The target is the Regulator of ribonuclease activity B domain-containing protein.

Target sequence: MQRNPDLYPNDDNGDTLWHIAQQGVDLSKPREIAFSVVFPTKESALEFSVTLLRFEQKVRCCHYAENTAFPMDVTVYPTMVPSYKAISAFEEELATEAKPLGGLNDGWEFSVDTKDA

Starting antibody, each chain numbered sequentially: VH: EVQLQESGPSLVKPSQTLSLTCSVTGDSLTFFAESWIRKFPGNKLEYMGYITFSDNTYYHPSLKSRISITRDTSKNQHYLQLSSVTTEDTATYYCANASLNYWGEGTLVTVSA VL: DIVLTQSPATLSVTPGDSVSLSCRASQSVSSRLHWYQQKSHESPRLLIKYASSRESGIPSRFSGSGSGTDFTLSINSVETEDFGMYFCQQDVDLPYTFGGGTKLEIK

Structure prediction before any mutation:
């Protein structure tokens, strides 16, 4: 299988999607994807969560005391076909909303079921 | 980069329906909501409402009986309809994203007999 | 509805002056108060989000402060490109509302 740079550009998202595709995962199916955004304060994390909830996003907010600089994690769970374009666009929208609150995108993941390979 | 552009007629007669289209271009599409805002003569801004990607809408209470916001994701467009217009609906109309950091260029709609 | 009252209505200044624009909310909006600039024949441009967070690409001479009901936009050393309208906006409660604006004009 040869890597198509239009589907798997040479960056972190392209590399991750290429690795997942090489495992035989069907990337044409819609999947719930967990996107993490981390915040330095509880107040900022809560403000970000309020914005997401107003626009009907599924969210979870957790505190991780071990991360002293960014202890608050807000995870959002949109359903999408996990293409490079869709994932990168959602990350950009999250970054736009998070940056004024001091938040930083912290990656994404979704569950892989071997029967879907 | 995301770009928004309003289109539609610039002149509408009283009692007719004002219909505007917002076209969104660029790969960074909004996933939360699309908004409409208008600016009256005299620099008063009014948030008219939004539509979410789940097709839920919010409308300003003063407009609720006359306003409809819809969308077509296959065309990357969303639409404003405002029925039974009067001269008081003369304004510059803007579309924008949920965070109001991306705005269209605006289109002036004049309601005149 | 939350009413945002901006003052003064007009500021006449010479380039190089430093100015402060006021926005007062009829009830607490906590930090959900945002500032926009609008020049003639242009769309509104986001300057400051959440009272004090400067948007990307906005010059450092712009700053915001305040929380609750009293908010200030400051411009240190006004440049000729800064003249125009300034609006505050709240998104704590629907309907979202804008202030009436402050016109910054050349003296």
């Amino acid at each position: 299988m040869q890597r198509n740079p239009d589907l798997y550009p040479n960056d972190d998202n392209g590399d991750t999607l290429w690795h997942i595709a090489q495992q035989g995962v069907d990337l044409s199916k819609p999947r719930e994807i967990a996107f993490s955004v981390v915040f330095p304060t509880k107040e900022s994390a809560l403000e970000f969560s309020v914005t997401l909830l107003r626009f009907e996003q599924k969210v979870r907010c957790c505190h991780y005391a071990e991360n002293t600089a960014f202890p608050m994690d807000v995870t959002v769970y949109p359903t999408m076909v996990p293409s490079y374009k869709a994932i990168s666009a959602f990350e950009e929208e999250l970054a736009t909303e998070a940056k004024p609150l001091g938040g930083l995108n912290d990656g994404w993941e979704f569950s892989v079921d071997t029967k879907d390979a | 980069e995301v770009q928004l552009q309003e289109s539609g007629p610039s002149l509408v007669k009283p009692s007719q329906t004002l219909s505007l289209t917002c076209s969104v271009t660029g790969d960074s599409l909004t996933f939360f909501a699309e908004s409409w805002i208008r600016k009256f003569p005299g620099n008063k801004l009014e948030y008219m409402g939004y539509i979410t990607f789940s097709d839920n809408t919010y409308y300003h209470p003063s407009l609720k009986s006359r306003i409809s916001i819809t969308r077509d994701t296959s065309k990357n467009q969303h639409y404003l309809q405002l029925s039974s217009v009067t001269t008081e609906d003369t304004a510059t109309y803007y579309c924008a994203n949920a965070s109001l950091n991306y705005w269209g260029e605006g289109t002036l709609v004049t309601v005149s007999a | 509805d939350i009413v945002l009252t901006q003052s003064p209505a007009t500021l006449s200044v010479t380039p190089g002056d430093s100015v402060s624009l006021s926005c007062r909310a009829s009830q607490s909006v906590s930090s959900r108060l945002h500032w926009y600039q609008q020049k003639s024949h242009e769309s509104p441009r986001l300057l400051i989000k959440y009272a004090s967070s400067r948007e990307s690409g906005i010059p450092s001479r712009f700053s915001g402060s305040g929380s609750g009901t009293d908010f200030t936009l400051s411009i240190n050393s006004v440049e000729t490109e800064d003249f125009g309208m300034y609006f505050c906006q709240q998104d704590v409660d629907l309907p979202y509302t804008f202030g009436g604006g402050t016109k910054l004009e050349i003296k």

All structures here are modeled, so read every effect on binding as a prediction rather than a measurement.

Q: Heavy F31 packs against target E93 and makes a backbone hydrogen bond to it, heavy Y50 touches target F55, and light Y50 covers target P100 and L101. Is binding impaired by heavy F31H + heavy Y50F + light Y50L?

A: Yes, severely, in the prediction. No reliable pose emerges, and the three mutations cannot be judged separately. The starting design stays.

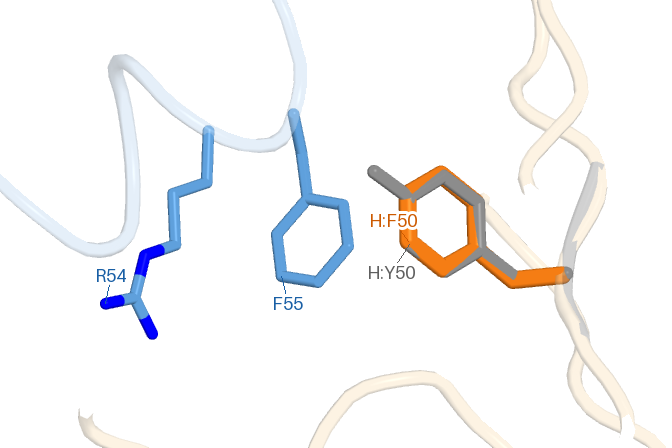
Heavy Y50F on the earlier pose near target R54 and F55, with the old side chain gray, the new orange and target residues blue. Dashes in these pictures mark polar contacts in a single prediction; a bond that most other predictions lack is treated as absent in the text.

Q: Heavy F31 contacts target E93, heavy F32 sits among target L52, F55, Q57, F90, E93, L94 and E97, and heavy A98 touches target F55. Evaluate heavy F31L + heavy F32L + heavy A98G: better binder, worse binder, or equivalent?

A: A better predicted binder, and all three carry forward. Both leucines make backbone hydrogen bonds to target E93, heavy L32 keeps much of the packing, and heavy G98 only grazes target F55. Light R32, S56 and L94 also gain contacts. Smaller side chains may let the antibody settle more comfortably.

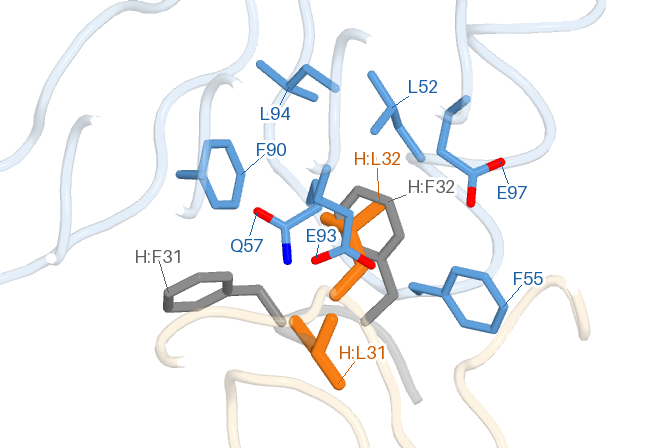
Heavy F32L and F31L near target L52, F55, F90 and E93.

Q: Heavy Y50 touches target F55 and hydrogen-bonds to the target R54 backbone, heavy N97 grazes target E97, and light S53 packs and hydrogen-bonds at target P100. Would heavy Y50F + heavy N97D + light S53R leave binding unaffected?

A: No, predicted binding drops sharply, with no dependable pose. An aspartate near target E97 may be repelled, and arginine may crowd target P100.

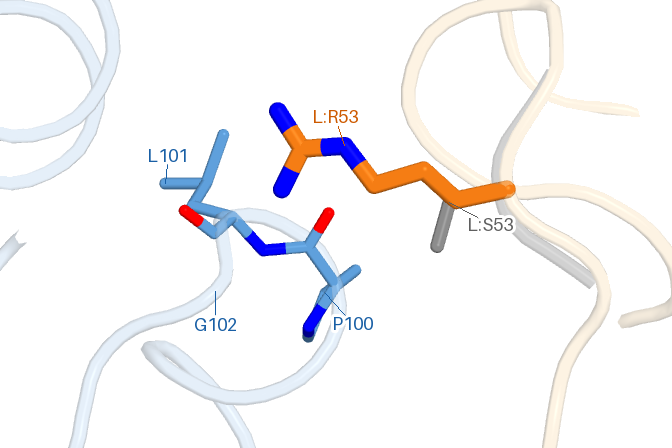
Light S53R on the earlier pose near target P100 and L101.

Q: Heavy L31 makes a backbone hydrogen bond to target E93, heavy A33 touches target F55, and light Y96 hydrogen-bonds to target R54. Is binding impaired by heavy L31F + heavy A33S + light Y96W?

A: Yes, the predicted loss is large. Heavy F31 only brushes target E93, while heavy S33 and light W96 both meet target F55. Despite new contacts from heavy L29 and F53, heavy Y50 loses target F55 and light L94 loses target R54. The bulky tryptophan may displace its neighbors.

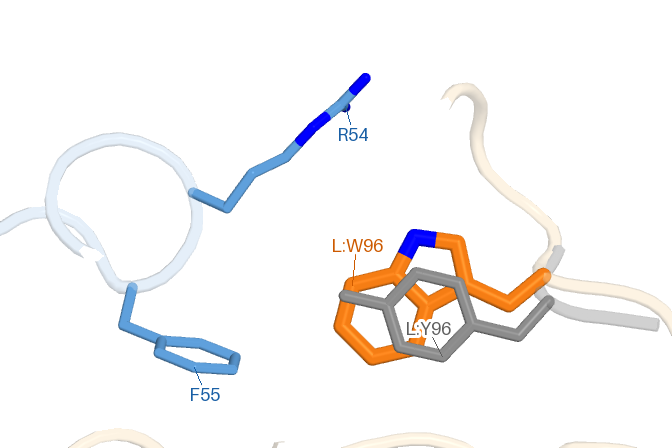
Light Y96W near target R54 and F55.

Q: Light S31 grazes target E47, light K49 rests on target P100, and light L94 lies against target R54. Evaluate light S31R + K49M + L94N: better, worse, or equivalent?

A: A much worse predicted binder. No trustworthy pose remains to show why, though two of the mutations alter existing packing.

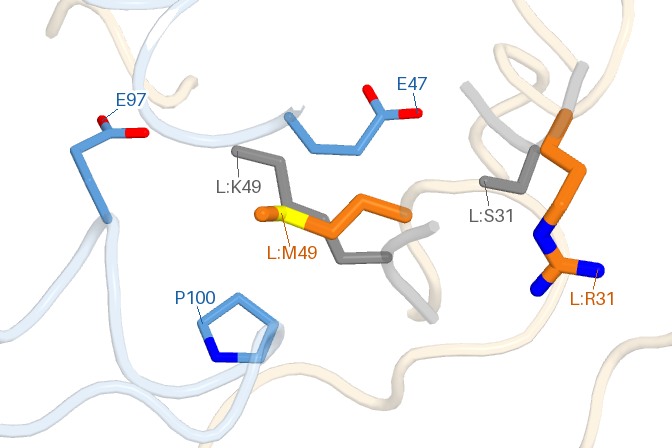
Light K49M and S31R on the earlier pose near target E47, E97 and P100.

Q: Heavy Y50 contacts target R54 and F55, heavy G98 skims target F55, and heavy N101 touches target T96. Is it true that heavy Y50I + G98K + N101L would leave binding unaffected?

A: No, computed binding falls steeply and the pose is uncertain. Losing an aromatic ring and inserting a long lysine could both disturb the fit around target F55.

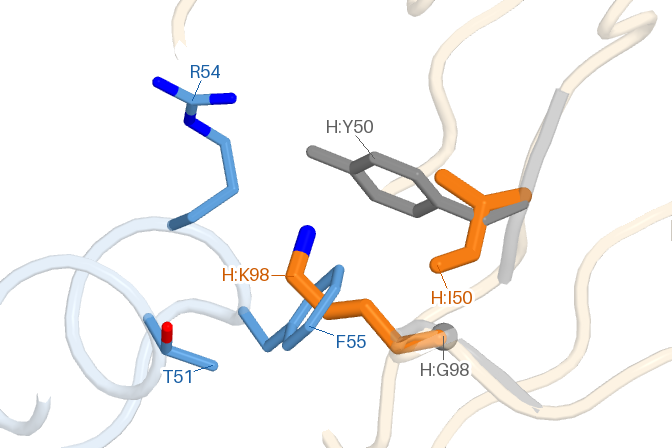
Heavy G98K and Y50I on the earlier pose near target T51, R54 and F55.

Q: Light R32 packs against target E47, forms a salt bridge with it, and hydrogen-bonds to its backbone and to target T51. Is binding impaired by light R32S?

A: Yes, greatly, according to the model, which finds no convincing pose. Serine has neither arginine's reach nor its charge, so this single mutation probably removes an anchor.

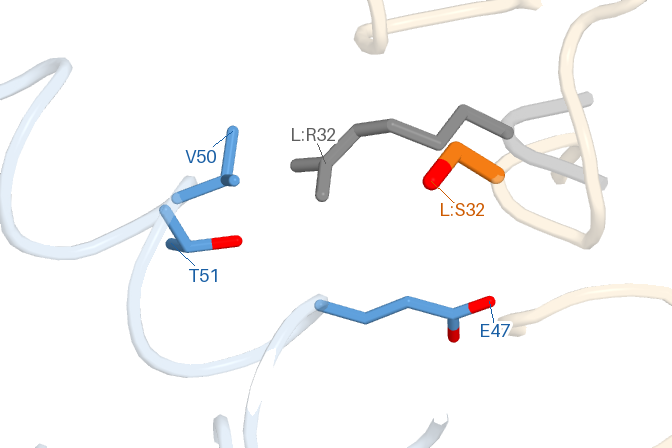
Light R32S near target E47, V50 and T51.

Q: Light D93 makes only glancing contact with target R54. Evaluate light D93S: better, worse, or equivalent?

A: A far better predicted binder, and it joins the best design so far. Light S93 also just grazes target R54, so contacts do not explain the gain. Removing a poorly paired negative charge near a generally acidic target may help.

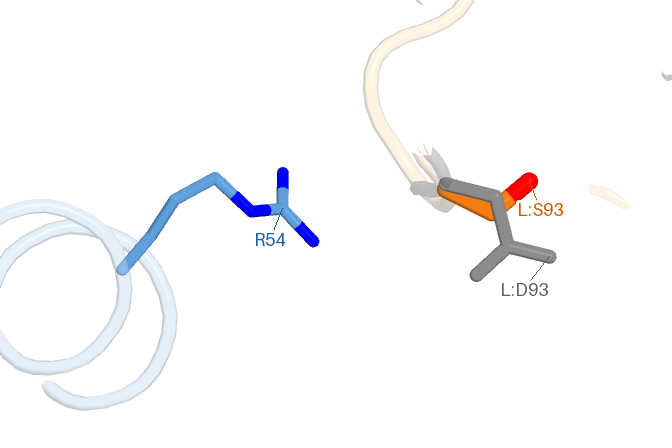
Light D93S near target R54.

Q: Heavy D27 has no steady contact, heavy S28 brushes target K85, and heavy Y50 touches target F55 and hydrogen-bonds to the target R54 backbone. Would heavy D27S + S28Y + Y50F leave binding unaffected?

A: Yes, predicted binding is essentially unchanged, and the mutations are not kept. Heavy S27 hydrogen-bonds to target E92, heavy Y28 skims target A89 and E93, and heavy F50 retains the packing without the hydrogen bond. The tyrosine hydroxyl seems dispensable here, so its loss need not explain the earlier setbacks.

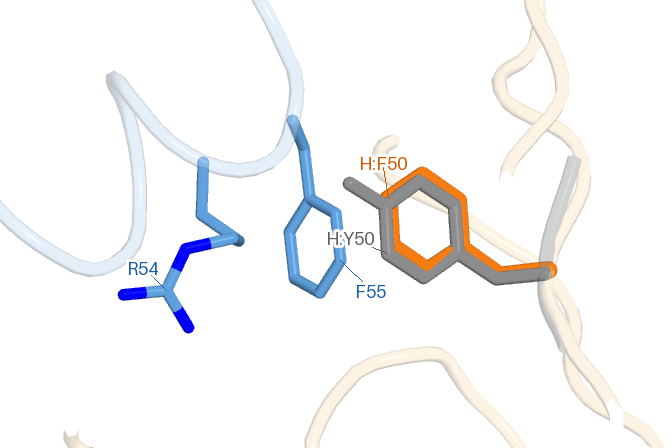
Heavy Y50F near target R54 and F55.

Q: Heavy N101 touches target T96 and hydrogen-bonds to target E97. Is binding impaired by heavy N101P?

A: Yes, the model predicts a major loss. Proline still touches target T96, but the hydrogen bond disappears, as does light R32's packing against target E47. Proline cannot donate a hydrogen bond, and its rigidity may reshape CDR-H3.

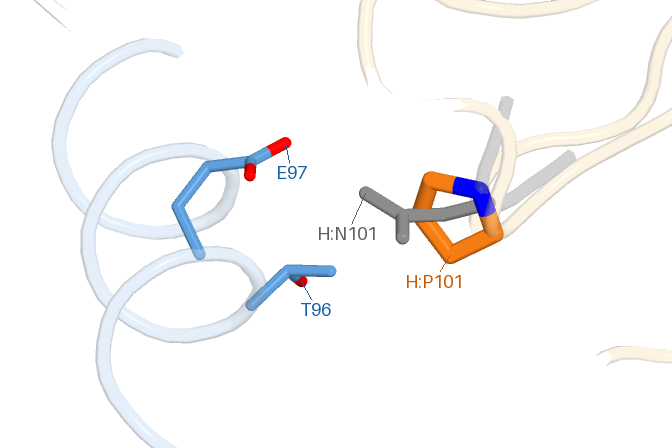
Heavy N101P near target T96 and E97.

Q: Heavy L32 nestles among target L52, F55, Q57, F90 and E93, light R32 engages target E47, V50 and T51, and light S93 grazes target R54. Evaluate heavy L32R + light R32Y + light S93D: better, worse, or equivalent?

A: Much worse in the prediction, with no credible pose. The set puts a charge in a largely hydrophobic pocket, removes the salt bridge and reverses a helpful mutation. Each could contribute.

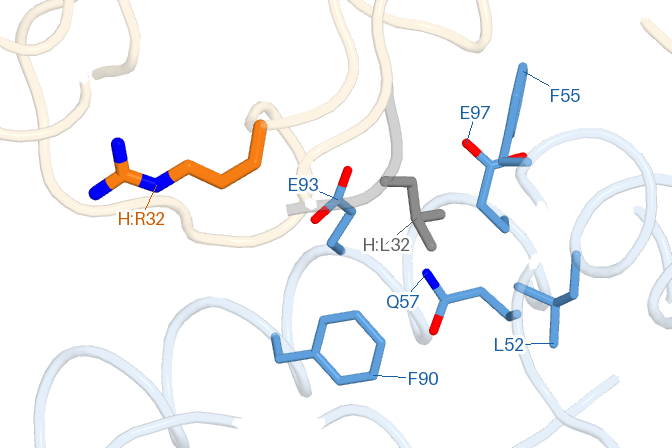
Heavy L32R on the earlier pose near target L52, F55, F90 and E93.

Q: Heavy L29 touches target A89, heavy N56 packs and hydrogen-bonds at target E56, and light Y96 does both at target R54. Is it true that heavy L29I + heavy N56S + light Y96F would leave binding unaffected?

A: Yes, computed binding is about the same, and the best design so far stands. Heavy I29 still touches target A89, heavy S56 hydrogen-bonds to target E56, and light F96 packs against target R54 without a hydrogen bond. These conservative swaps apparently preserve enough of each role.

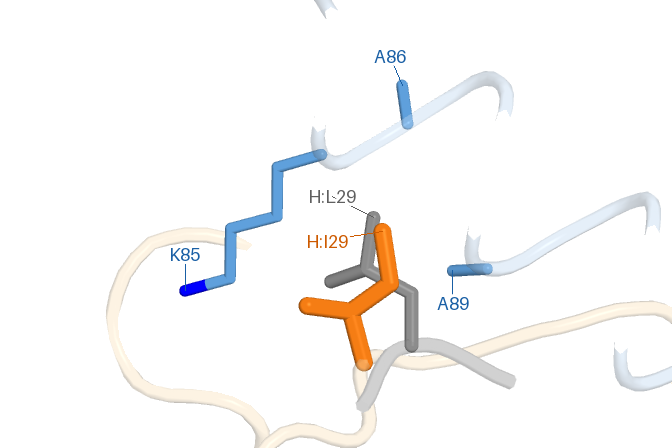
Heavy L29I near target K85, A86 and A89.

Q: Heavy G26 has no steady contact, heavy T30 brushes target E93, and light R32 engages target E47, V50 and T51. Is binding impaired by heavy G26E + heavy T30L + light R32L?

A: Yes, predicted binding falls drastically and no reliable pose forms. Leucine cannot replace arginine's polar bonds, which fits the light R32S result, though the heavy mutations may add to the loss.

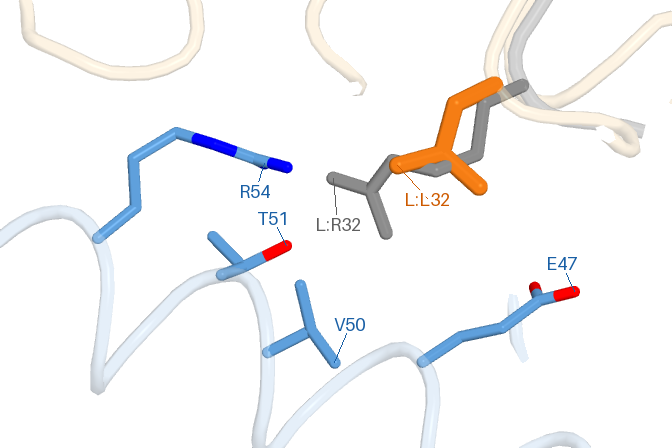
Light R32L near target E47, V50, T51 and R54.

Q: Heavy L32 fills the pocket by target L52 and F90, heavy Y50 contacts target R54 and F55, and light Y96 packs and hydrogen-bonds at target R54. Evaluate heavy L32N + heavy Y50F + light Y96D: better, worse, or equivalent?

A: A far worse predicted binder, without a settled pose. Asparagine likely suits the greasy pocket poorly, and aspartate, despite its charge, cannot supply a ring for target R54 to lie against.

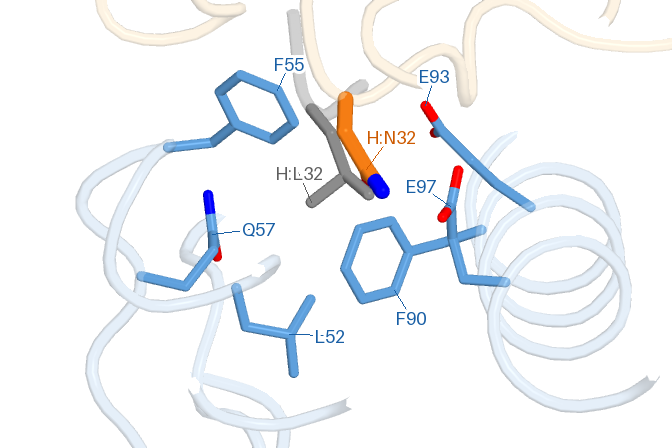
Heavy L32N on the earlier pose near target L52, F55, F90 and E93.

Q: Heavy L29 touches target A89, while heavy N97 and G98 graze target E97 and F55, respectively. Would heavy L29Y + N97E + G98T leave binding unaffected?

A: No, modeled binding drops sharply and the pose shifts. Heavy Y29 and E97 find no steady partners, and heavy T98 meets target T96. Heavy L31 loses its contacts with target F90 and E93, and heavy Y102 its hydrogen bond to target T96. Added bulk or charge may push the antibody out of place.

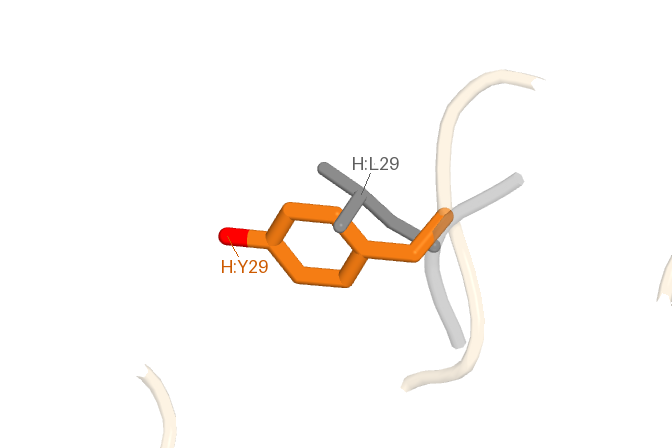
Heavy L29Y, with the old binder laid onto the new pose and no target residue close enough to draw.

Q: Heavy L31 touches target F90 and makes a backbone hydrogen bond to target E93, heavy F53 grazes target T79, and light Y96 engages target R54. Is binding impaired by heavy L31S + heavy F53S + light Y96F?

A: No, it is predicted to be preserved, though the set is not adopted. Heavy S31 skims target A89, F90 and E93, heavy S53 brushes target Q57, and light F96 keeps its packing. Heavy Y102 loses its hydrogen bond to target T96. Neither heavy position seems to need a large side chain.

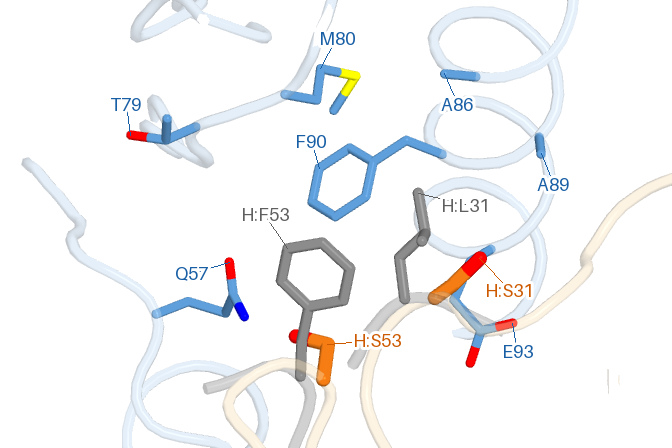
Heavy L31S and F53S near target Q57, T79, F90 and E93.

Q: Heavy L29 touches target A89, heavy F53 grazes target T79, and light E55 has no steady contact. Evaluate heavy L29G + heavy F53S + light E55M: better, worse, or equivalent?

A: A better predicted binder, and all three are kept. Heavy G29 makes a backbone hydrogen bond to target E93, heavy S53 brushes target Q57, and light M55 packs against target P100. Heavy D27 gains a salt bridge to target K85 and heavy S28 engages target A89 and E92, while heavy N101 leaves target T96. Glycine may let CDR-H1 hug the helix while methionine adds nonpolar contact, but neither is tested alone.

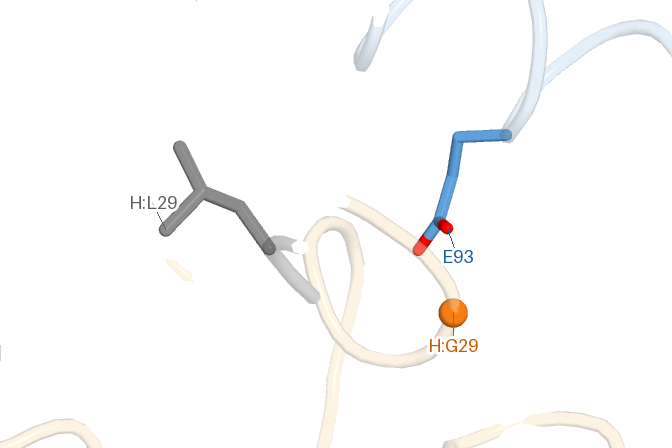
Heavy L29G near target E93, with the old binder laid onto the new pose.

That step gives the overall best design, predicted to bind far better than the start, with a confidently modeled interface. It carries heavy L29G + F31L + F32L + F53S + A98G and light E55M + D93S.

Final sequence: VH: EVQLQESGPSLVKPSQTLSLTCSVTGDSGTLLAESWIRKFPGNKLEYMGYITSSDNTYYHPSLKSRISITRDTSKNQHYLQLSSVTTEDTATYYCANGSLNYWGEGTLVTVSA VL: DIVLTQSPATLSVTPGDSVSLSCRASQSVSSRLHWYQQKSHESPRLLIKYASSRMSGIPSRFSGSGSGTDFTLSINSVETEDFGMYFCQQDVSLPYTFGGGTKLEIK

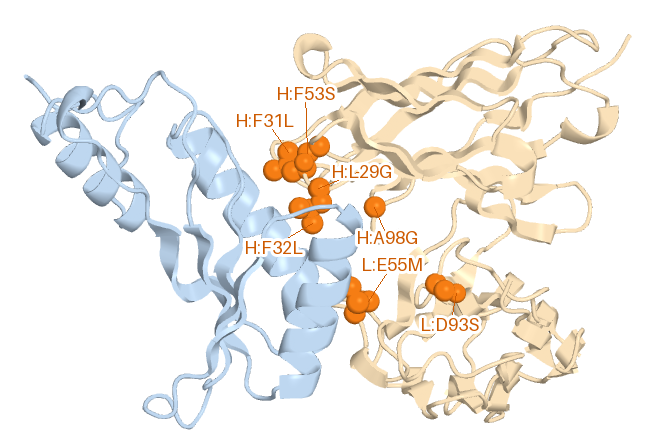
The final complex, with the target pale blue, the binder pale orange and side chains that differ from the start as orange spheres.

For this mostly helical site, the predictions favor a hydrophobic side chain such as leucine at heavy 32, among target L52, F55 and F90, with the CDR-H1 backbone hydrogen-bonding to target E93. They favor arginine at light 32 for target E47 and T51, and a hydrogen-bond donor at heavy 101 for target E97. Tyrosine or phenylalanine suits heavy 50 and light 96, around target R54 and F55. Light K49, Y50, S53 and M55 cover target P100, and serine is clearly preferred to aspartate at light 93.

The clearest things to avoid are losing light R32 and placing proline at heavy 101. Evidence from combined mutations also weighs, less firmly, against polar or charged residues at heavy 32, bulk at heavy 98, acidic residues at heavy 97, and tryptophan or aspartate at light 96.